Interviewer: The target is the antitoxin HicB from Bartonella: MKYALKFIRDDNDTLLVICKDFQEFITYGNDEKEALENAKNALLTVIMGRFQDREVVSFGVRDTAYPFVEVSSLVTLKIAIHNAMVEKDLRKADLVRLLKLHPIQIDRLLDLNHATKLDALESTLIALGKEITINVQNAA

The starting binder is a nanobody: QLQLVESGGGLVQAGGSLRLSCTASGSAKMIGWFRQGPGKEREFVAVIYLEDGSIYYVDSVKGRFTISRDNAKNTLYLQMNSLKSEDTAVYYCAAGGGVHLRLKYWGKGTRVTVSS

Folding the sequences together gives this model.
């Protein structure tokens, strides 16, 4: 899943980076490589901030023109879990009861830096009334 | 908790000038201006990074708009010169605080109308 970026150059060829999907997103870099690296970190920071504030996180798109930043399928599934919880007004404590998991396991489900196993993500989404469909296509 | 209050909006003829103010209740690492025109998405206007003083402007306002600040009043200014009808918008002040480089704090906005 990809999020479109906009680069704004200054007179020193440094780049401000903004993202229309998240009004709070802002970062910069001294060149395109650094700007893209910082944009990846800024995007995860914005998503985690929305998780903490219980705000909906818009999904990225399959394809968009450069420049963009991409999130993994793992992060995408954690966004889906979070959005389903917001939709249903559910808290982490509700997931503890619903899934009969230890609170630290629920924390890890919503931790973008934790490599949660796929079956745990799928089971959580099913319990939240969501269905996953997977499509694998030839790379262009 | 950071609060931002904009002021200085109003009606002005094309080619005219306005100065917007944004007063902050505390410190931030970056403060900037965004605007939303009628029926349009919010767009970036300008930002200052307070640690190193770096300033960025969107291309459409470069050379016409200038950020300045008064640290004693904890106030950021946007001097808007050579105003055009496409500059008509609600102008929002926004700030990033804490350890995250995101614009978490937003003012309520001040309306600028540029008449031909």
């Amino acid at each position: 899943m990809k999020y479109a970026l906009k680069f704004i150059r200054d007179d020193n060829d440094t780049l401000l980076v903004i993202c229309k999907d998240f009004q709070e997103f802002i970062t910069y870099g001294n060149d395109e490589k650094e700007a893209l690296e910082n944009a990846k970190n800024a995007l995860l920071t914005v998503i985690m901030g929305r998780f903490q504030d219980r705000e909906v996180v818009s999904f990225g798109v399959r394809d968009t023109a450069y420049p963009f930043v991409e999130v993994s399928s793992l992060v995408t599934l954690k966004i889906a879990i979070h959005n389903a919880m917001v939709e249903k007004d559910l808290r982490k404590a509700d997931l503890v009861r619903l899934l009969k998991l230890h609170p630290i396991q629920i924390d890890r489900l919503l931790d973008l830096n934790h490599a949660t196993k796929l079956d745990a993500l799928e089971s959580t989404l099913i319990a939240l009334g969501k269905e996953i469909t997977i499509n694998v296509q030839n790379a262009a | 908790q950071l609060q931002l209050v904009e002021s200085g909006g109003g009606l002005v003829q094309a080619g005219g000038s306005l100065r917007l103010s944004c007063t902050a209740s505390g410190s931030a690492k970056m403060i900037g201006w965004f605007r939303q025109g009628p029926g349009k998405e919010r767009e970036f206007v300008a930002v200052i990074y307070l640690e190193d003083g770096s300033i960025y402007y969107v291309d459409s306002v470069k050379g016409r708009f200038t950020i300045s600040r008064d640290n004693a009043k904890n106030t950021l200014y946007l001097q808007m010169n050579s105003l055009k009808s496409e500059d008509t918008a609600v102008y929002y002040c926004a700030a990033g605080g804490g350890v995250h480089l995101r614009l978490k704090y937003w003012g309520k906005g001040t309306r600028v109308t540029v008449s031909s």

Numbering each chain sequentially, not by an antibody scheme, where do the two meet?

Designer: The nanobody covers target strands carrying I8, D10, T14, L16, I18 and Y28, and a loop carrying Q23, E24 and I26. Binder residues F44, V47, Y49 and Y56 lie against the strands, while M30, R42, R102, L103 and W106 meet the loop. Every structure and outcome here is a computed prediction, untested by experiment.

Interviewer: Binder L103 rests against target E24 and I26, with a backbone-to-backbone hydrogen bond to E24. With L103F, would you expect a stronger or weaker binder?

Designer: Much weaker, by prediction. The candidate has no reliable placement on the target. Perhaps a rigid ring cannot fit where leucine does, although both are hydrophobic. The start remains the running best.

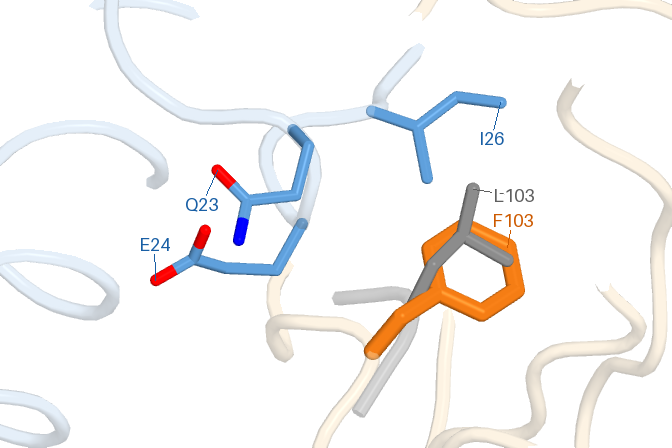
L103F beside target Q23, E24 and I26, with the old side chain gray, the new one orange and target residues blue. Throughout, dashed lines are the polar contacts of just the one model drawn; the text goes by what most predictions agree on, which may be fewer bonds.

Interviewer: Binder Y56 touches target D10 and L16 and hydrogen-bonds to T14. After Y56G, how well is the nanobody expected to bind?

Designer: Probably far less well, so tyrosine stays. No dependable bound structure emerges. Glycine removes both the ring and the hydroxyl, and the loss of either could matter.

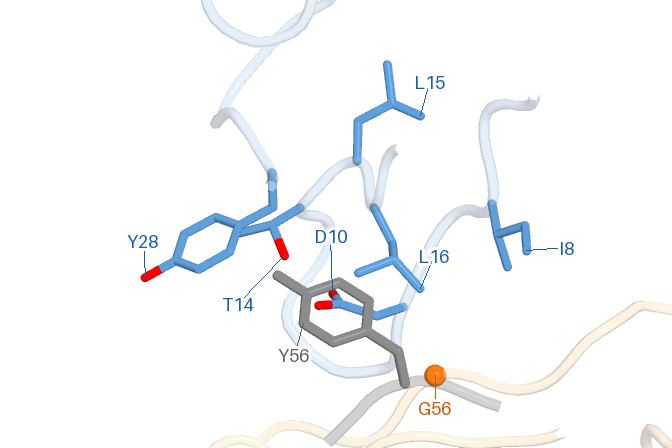
Y56G with target I8, D10, T14, L15, L16 and Y28.

Interviewer: Binder R102 leans on target E24 and G49. Is R102H predicted to enhance affinity, reduce it or leave it alone?

Designer: To reduce it, so the mutation is dropped. The modelled complex is too uncertain for its contacts to explain why.

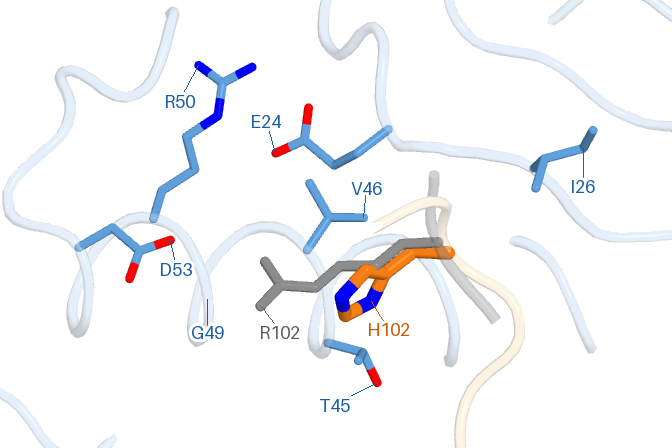
R102H amid target residues including E24, V46, G49 and D53.

Interviewer: Binder V47 sits against target L16 and I26. Does V47L favour or disfavour binding?

Designer: It is predicted to favour binding, and this candidate becomes the running best. Leucine touches target L16, though not I26 in this model. The larger side chain may fill the hydrophobic patch more snugly, but the contacts alone don't explain the gain.

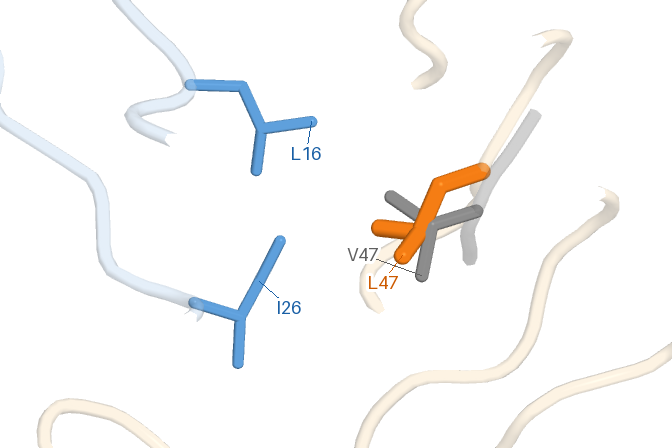
V47L beside target L16 and I26.

Interviewer: Back at binder Y56, with its contacts to target D10, T14 and L16, is Y56L likely to reinforce the interaction?

Designer: No, the prediction has it badly undermined, and Y56 is retained. The nanobody finds no convincing position, which suggests that hydrophobic bulk alone cannot replace a flat ring with a polar tip.

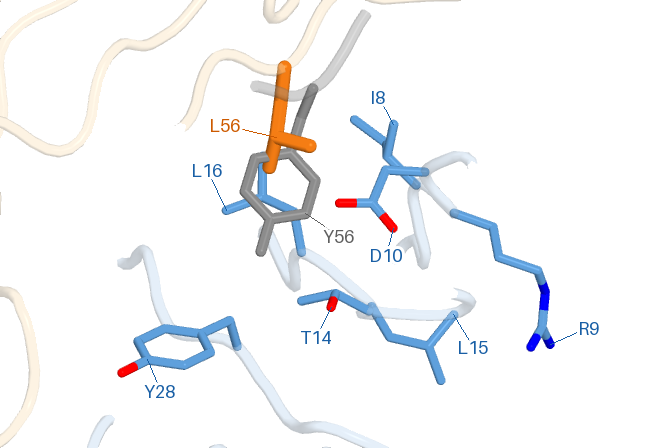
Y56L with target I8, R9, D10, T14, L15, L16 and Y28.

Interviewer: Binder L103 still lies on target E24 and I26. Does L103H compromise recognition?

Designer: Yes, severely in the model, so it is set aside. Histidine only grazes target E24, losing the backbone hydrogen bond and the I26 contact, and binder R42 loses its hydrogen bond to target Q23. A polar ring seems to unsettle the fit along this loop.

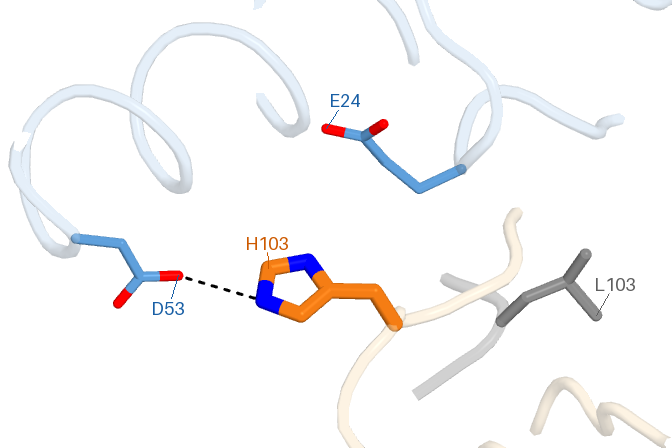
L103H near target E24 and D53, with the old binder laid onto the new pose.

Interviewer: In the running best, binder R102 touches target V46 and forms a salt bridge with D53. Would R102P make a stronger or weaker binder?

Designer: A stronger one is predicted, making V47L/R102P the running best. Proline nestles against target E24, and binder V99 gains a backbone hydrogen bond to target T27. Proline restricts the backbone, so it may hold the binder's loop in a shape worth more than the lost salt bridge. Histidine offers no such restraint.

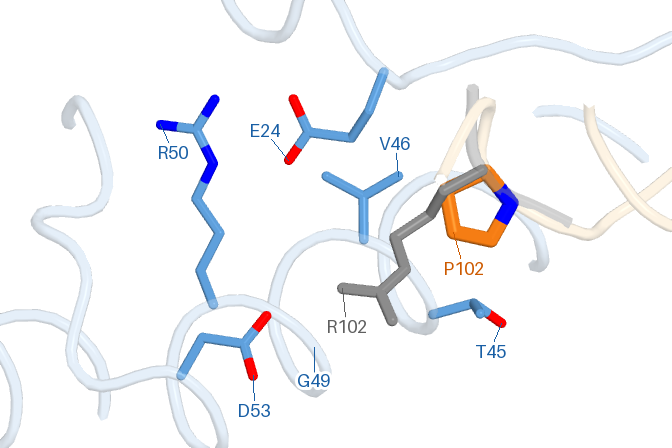
R102P with target E24, T45, V46, G49, R50 and D53.

Interviewer: Binder Y56 now reaches target I8, R9, D10, L15, L16 and Y28, keeping its hydrogen bond to T14. How does binding look after Y56N?

Designer: Far poorer in the prediction, and the running best stands. The bound arrangement is uncertain. Asparagine can form hydrogen bonds, but is probably too short to reach target T14 or cover the same surface.

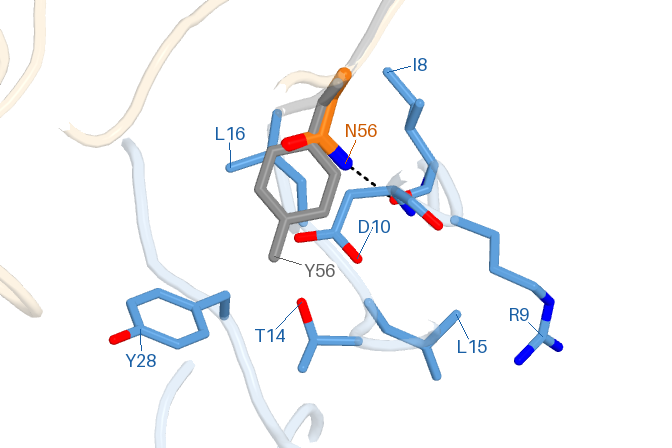
Y56N with target I8, R9, D10, T14, L15, L16 and Y28.

Interviewer: Binder V99 has that backbone hydrogen bond to target T27. How would you categorise the effect of V99I on affinity?

Designer: As about neutral by prediction, so valine stays. Isoleucine lies against target Y28 and N38, while the bond to T27 no longer appears. The gain and loss may roughly cancel.

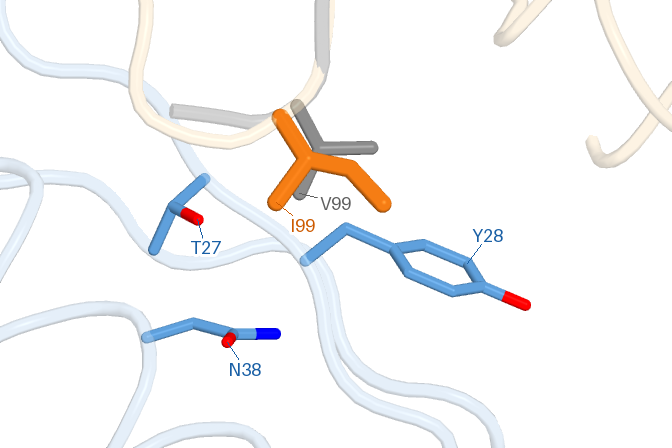
V99I beside target T27, Y28 and N38.

Interviewer: L103T puts threonine in place of the leucine on target E24 and I26. Does that help or hinder binding?

Designer: It is expected to hinder it greatly, and is not kept. The backbone hydrogen bond to target E24 survives, but the packing of position 103 against E24 and I26 goes. Binder F34 picks up target I26, while binder Y56 loses target Y28. I infer that the backbone bond is not enough without leucine's hydrophobic side chain.

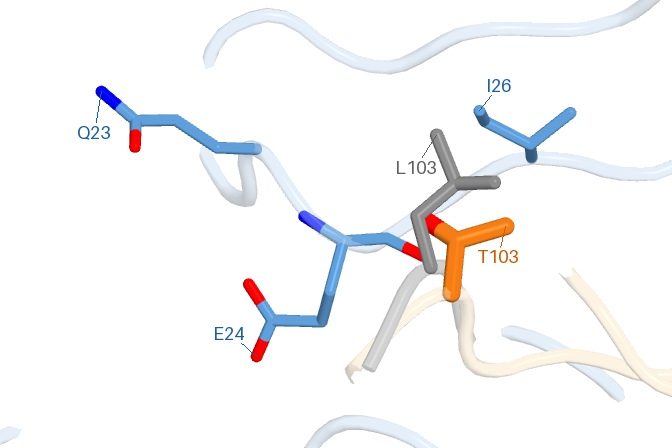
L103T beside target Q23, E24 and I26.

Interviewer: Y56D replaces the tyrosine that spans the target strands and bonds to T14. Is the interaction likely to be reinforced?

Designer: No, it is predicted to be heavily undermined, leaving the running best as it is. There is no trustworthy complex to inspect. Aspartate gives up the ring and could also be repelled by target D10.

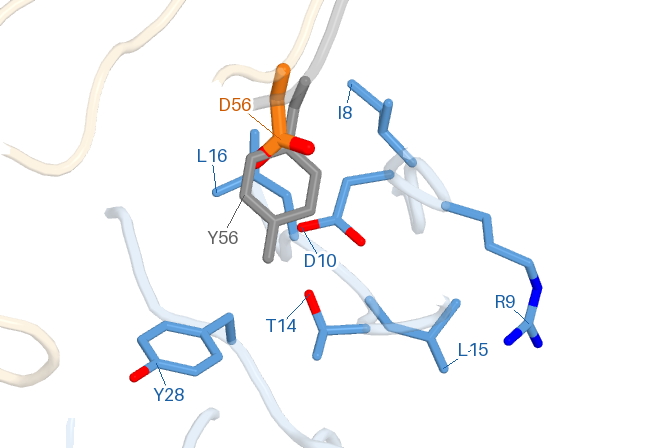
Y56D with target I8, R9, D10, T14, L15, L16 and Y28.

Interviewer: Binder L47 touches both target L16 and I26 in the running best. Does L47I compromise recognition?

Designer: No, modelled recognition is about the same, and leucine carries forward. Isoleucine keeps both contacts, although binder Y56 loses target Y28 and binder V99 loses its bond to target T27. The patch apparently accepts either branching pattern at this size.

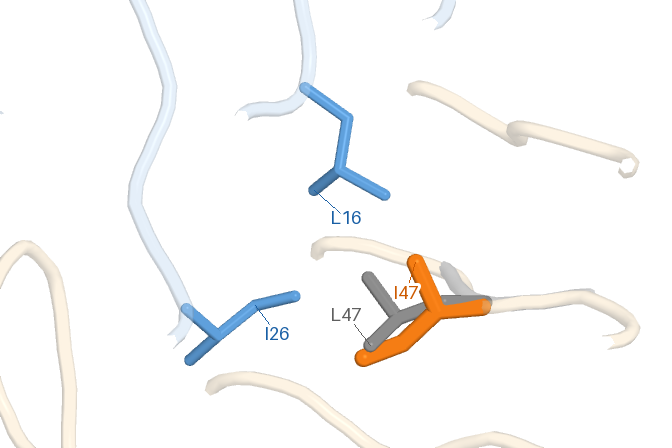
L47I beside target L16 and I26.

Interviewer: Y56E puts glutamate where tyrosine meets target D10, T14, L16 and their neighbours. Stronger or weaker?

Designer: Far weaker, as computed, so it is discarded. The binder's position is unresolved. Glutamate reaches further than aspartate, but presumably shares its problems: no flat face for packing, and a negative charge near target D10.

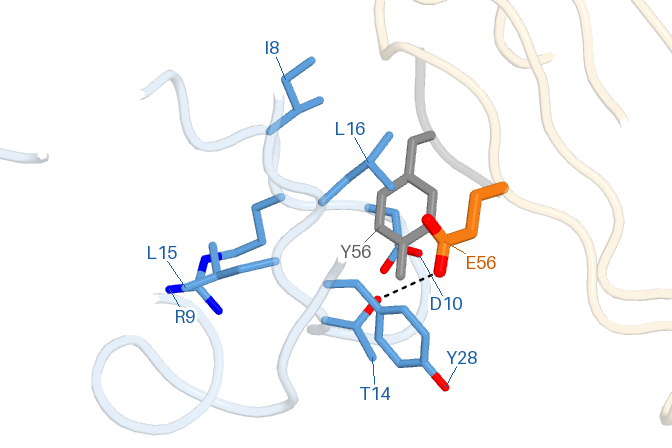
Y56E with target I8, R9, D10, T14, L15, L16 and Y28.

Interviewer: And after L103Y, at the leucine against target E24 and I26, how well should the nanobody bind?

Designer: Much less well, the prediction says, and leucine remains. No clear binding mode is found. Together with phenylalanine and histidine, this suggests that rings fit poorly here whatever their polarity.

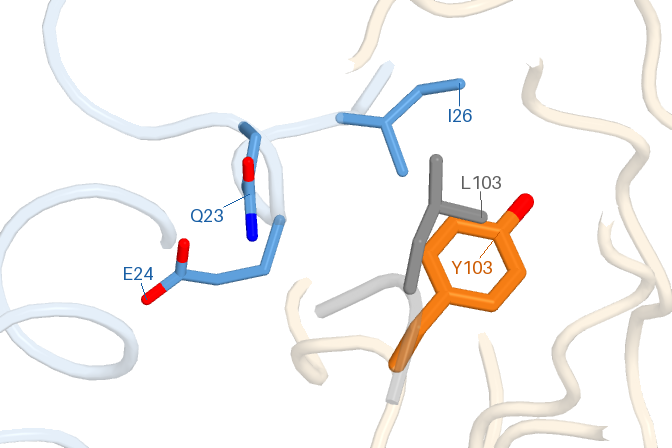
L103Y beside target Q23, E24 and I26.

Interviewer: Binder D52 hydrogen-bonds to target Y28. Is the charge reversal D52K affinity-enhancing, affinity-reducing or neutral?

Designer: Affinity-enhancing in the prediction, so V47L/R102P/D52K becomes the running best. Lysine rests against target Y28 in place of the hydrogen bond. Its long hydrocarbon stem may suit the ring, and its positive charge may suit a surface that carries target D10, though it forms no salt bridge in the model.

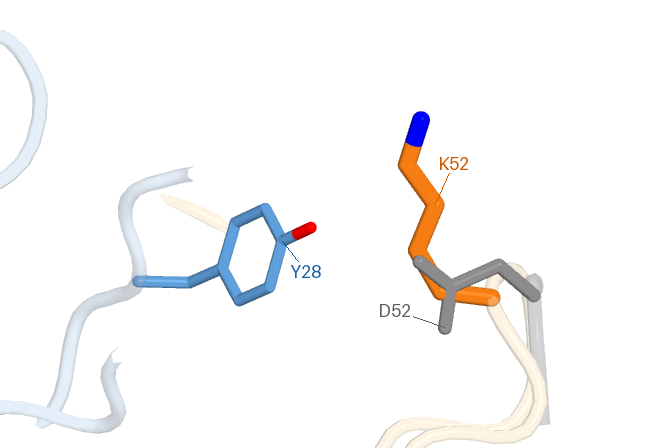
D52K beside target Y28.

Interviewer: Binder A28 has no consistent contact with the target. Does A28V favour or disfavour binding?

Designer: Neither, as modelled, and alanine stays. Valine makes no lasting contact either, so its extra bulk probably has nothing on the target to act on.

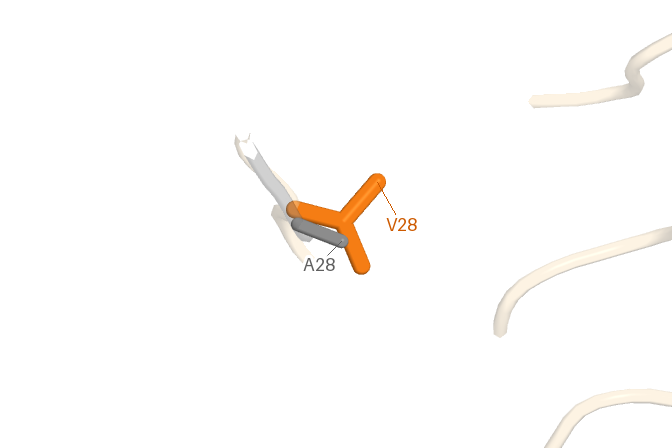
A28V, with no target residue close enough to be drawn.

Interviewer: With K52 in place, binder Y56 touches target I8, R9, D10, L15 and L16 and bonds to T14. Is Y56D likely to reinforce the interaction in this setting?

Designer: No, predicted binding again falls sharply, and tyrosine is kept. The complex is once more poorly defined. The added lysine apparently cannot make up for exchanging the ring for an acid.

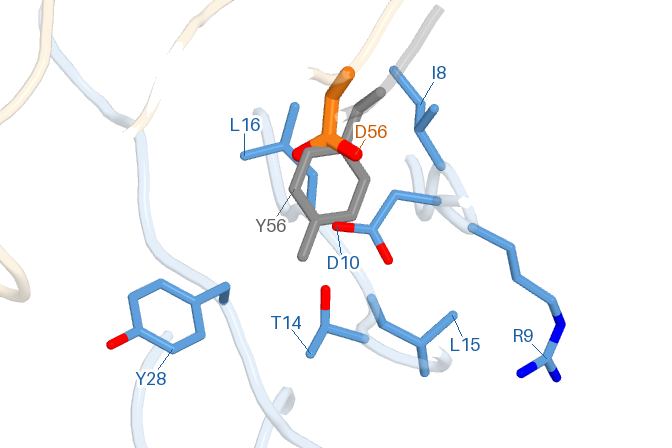
Y56D with target I8, R9, D10, T14, L15, L16 and Y28.

Interviewer: Binder S54 hydrogen-bonds to target D10. Does S54R compromise recognition?

Designer: No, it is expected to be essentially unaffected, and serine stays. Arginine forms a salt bridge with target D10 and touches N12. The cost of ordering a long side chain and stripping its water may offset those contacts.

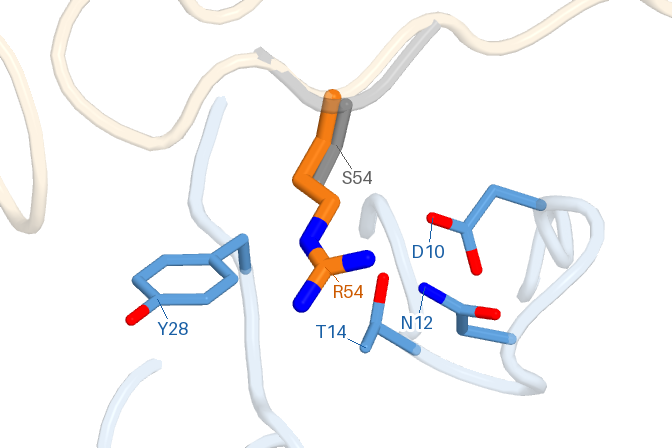
S54R with target D10, N12, T14 and Y28.

Interviewer: Which candidate ranks best overall?

Designer: V47L/R102P/D52K, predicted to bind far better than the start, with a confidently modelled interface. Its sequence is: QLQLVESGGGLVQAGGSLRLSCTASGSAKMIGWFRQGPGKEREFVALIYLEKGSIYYVDSVKGRFTISRDNAKNTLYLQMNSLKSEDTAVYYCAAGGGVHLPLKYWGKGTRVTVSS

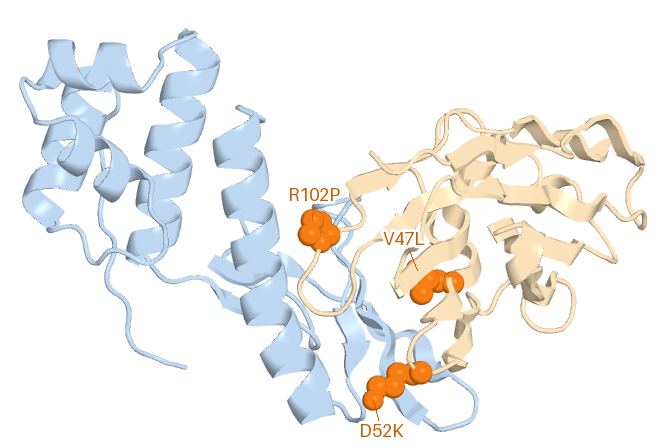
The whole final complex, with the target pale blue, the binder pale orange and side chains that differ from the start as orange spheres.

Interviewer: What does this target want from a binder?

Designer: The predictions favour two anchors: tyrosine at binder position 56, lying across the target strands and hydrogen-bonding to T14, and leucine at 103, fitted against target E24 and I26. They also favour leucine or isoleucine at 47 for target L16 and I26, proline at 102 beside target E24, and lysine at 52 against target Y28. Binder M30, R42, F44, Y49, H100 and W106 contribute contacts too, but no candidate varies them. There is some freedom elsewhere in the binder: serine or arginine at 54, valine or isoleucine at 99, and alanine or valine at 28.

The predictions argue against glycine, leucine, asparagine or an acid at 56, a ring or threonine at 103, and histidine at 102. Overall, they seem to reward well-fitted packing more than an added salt bridge.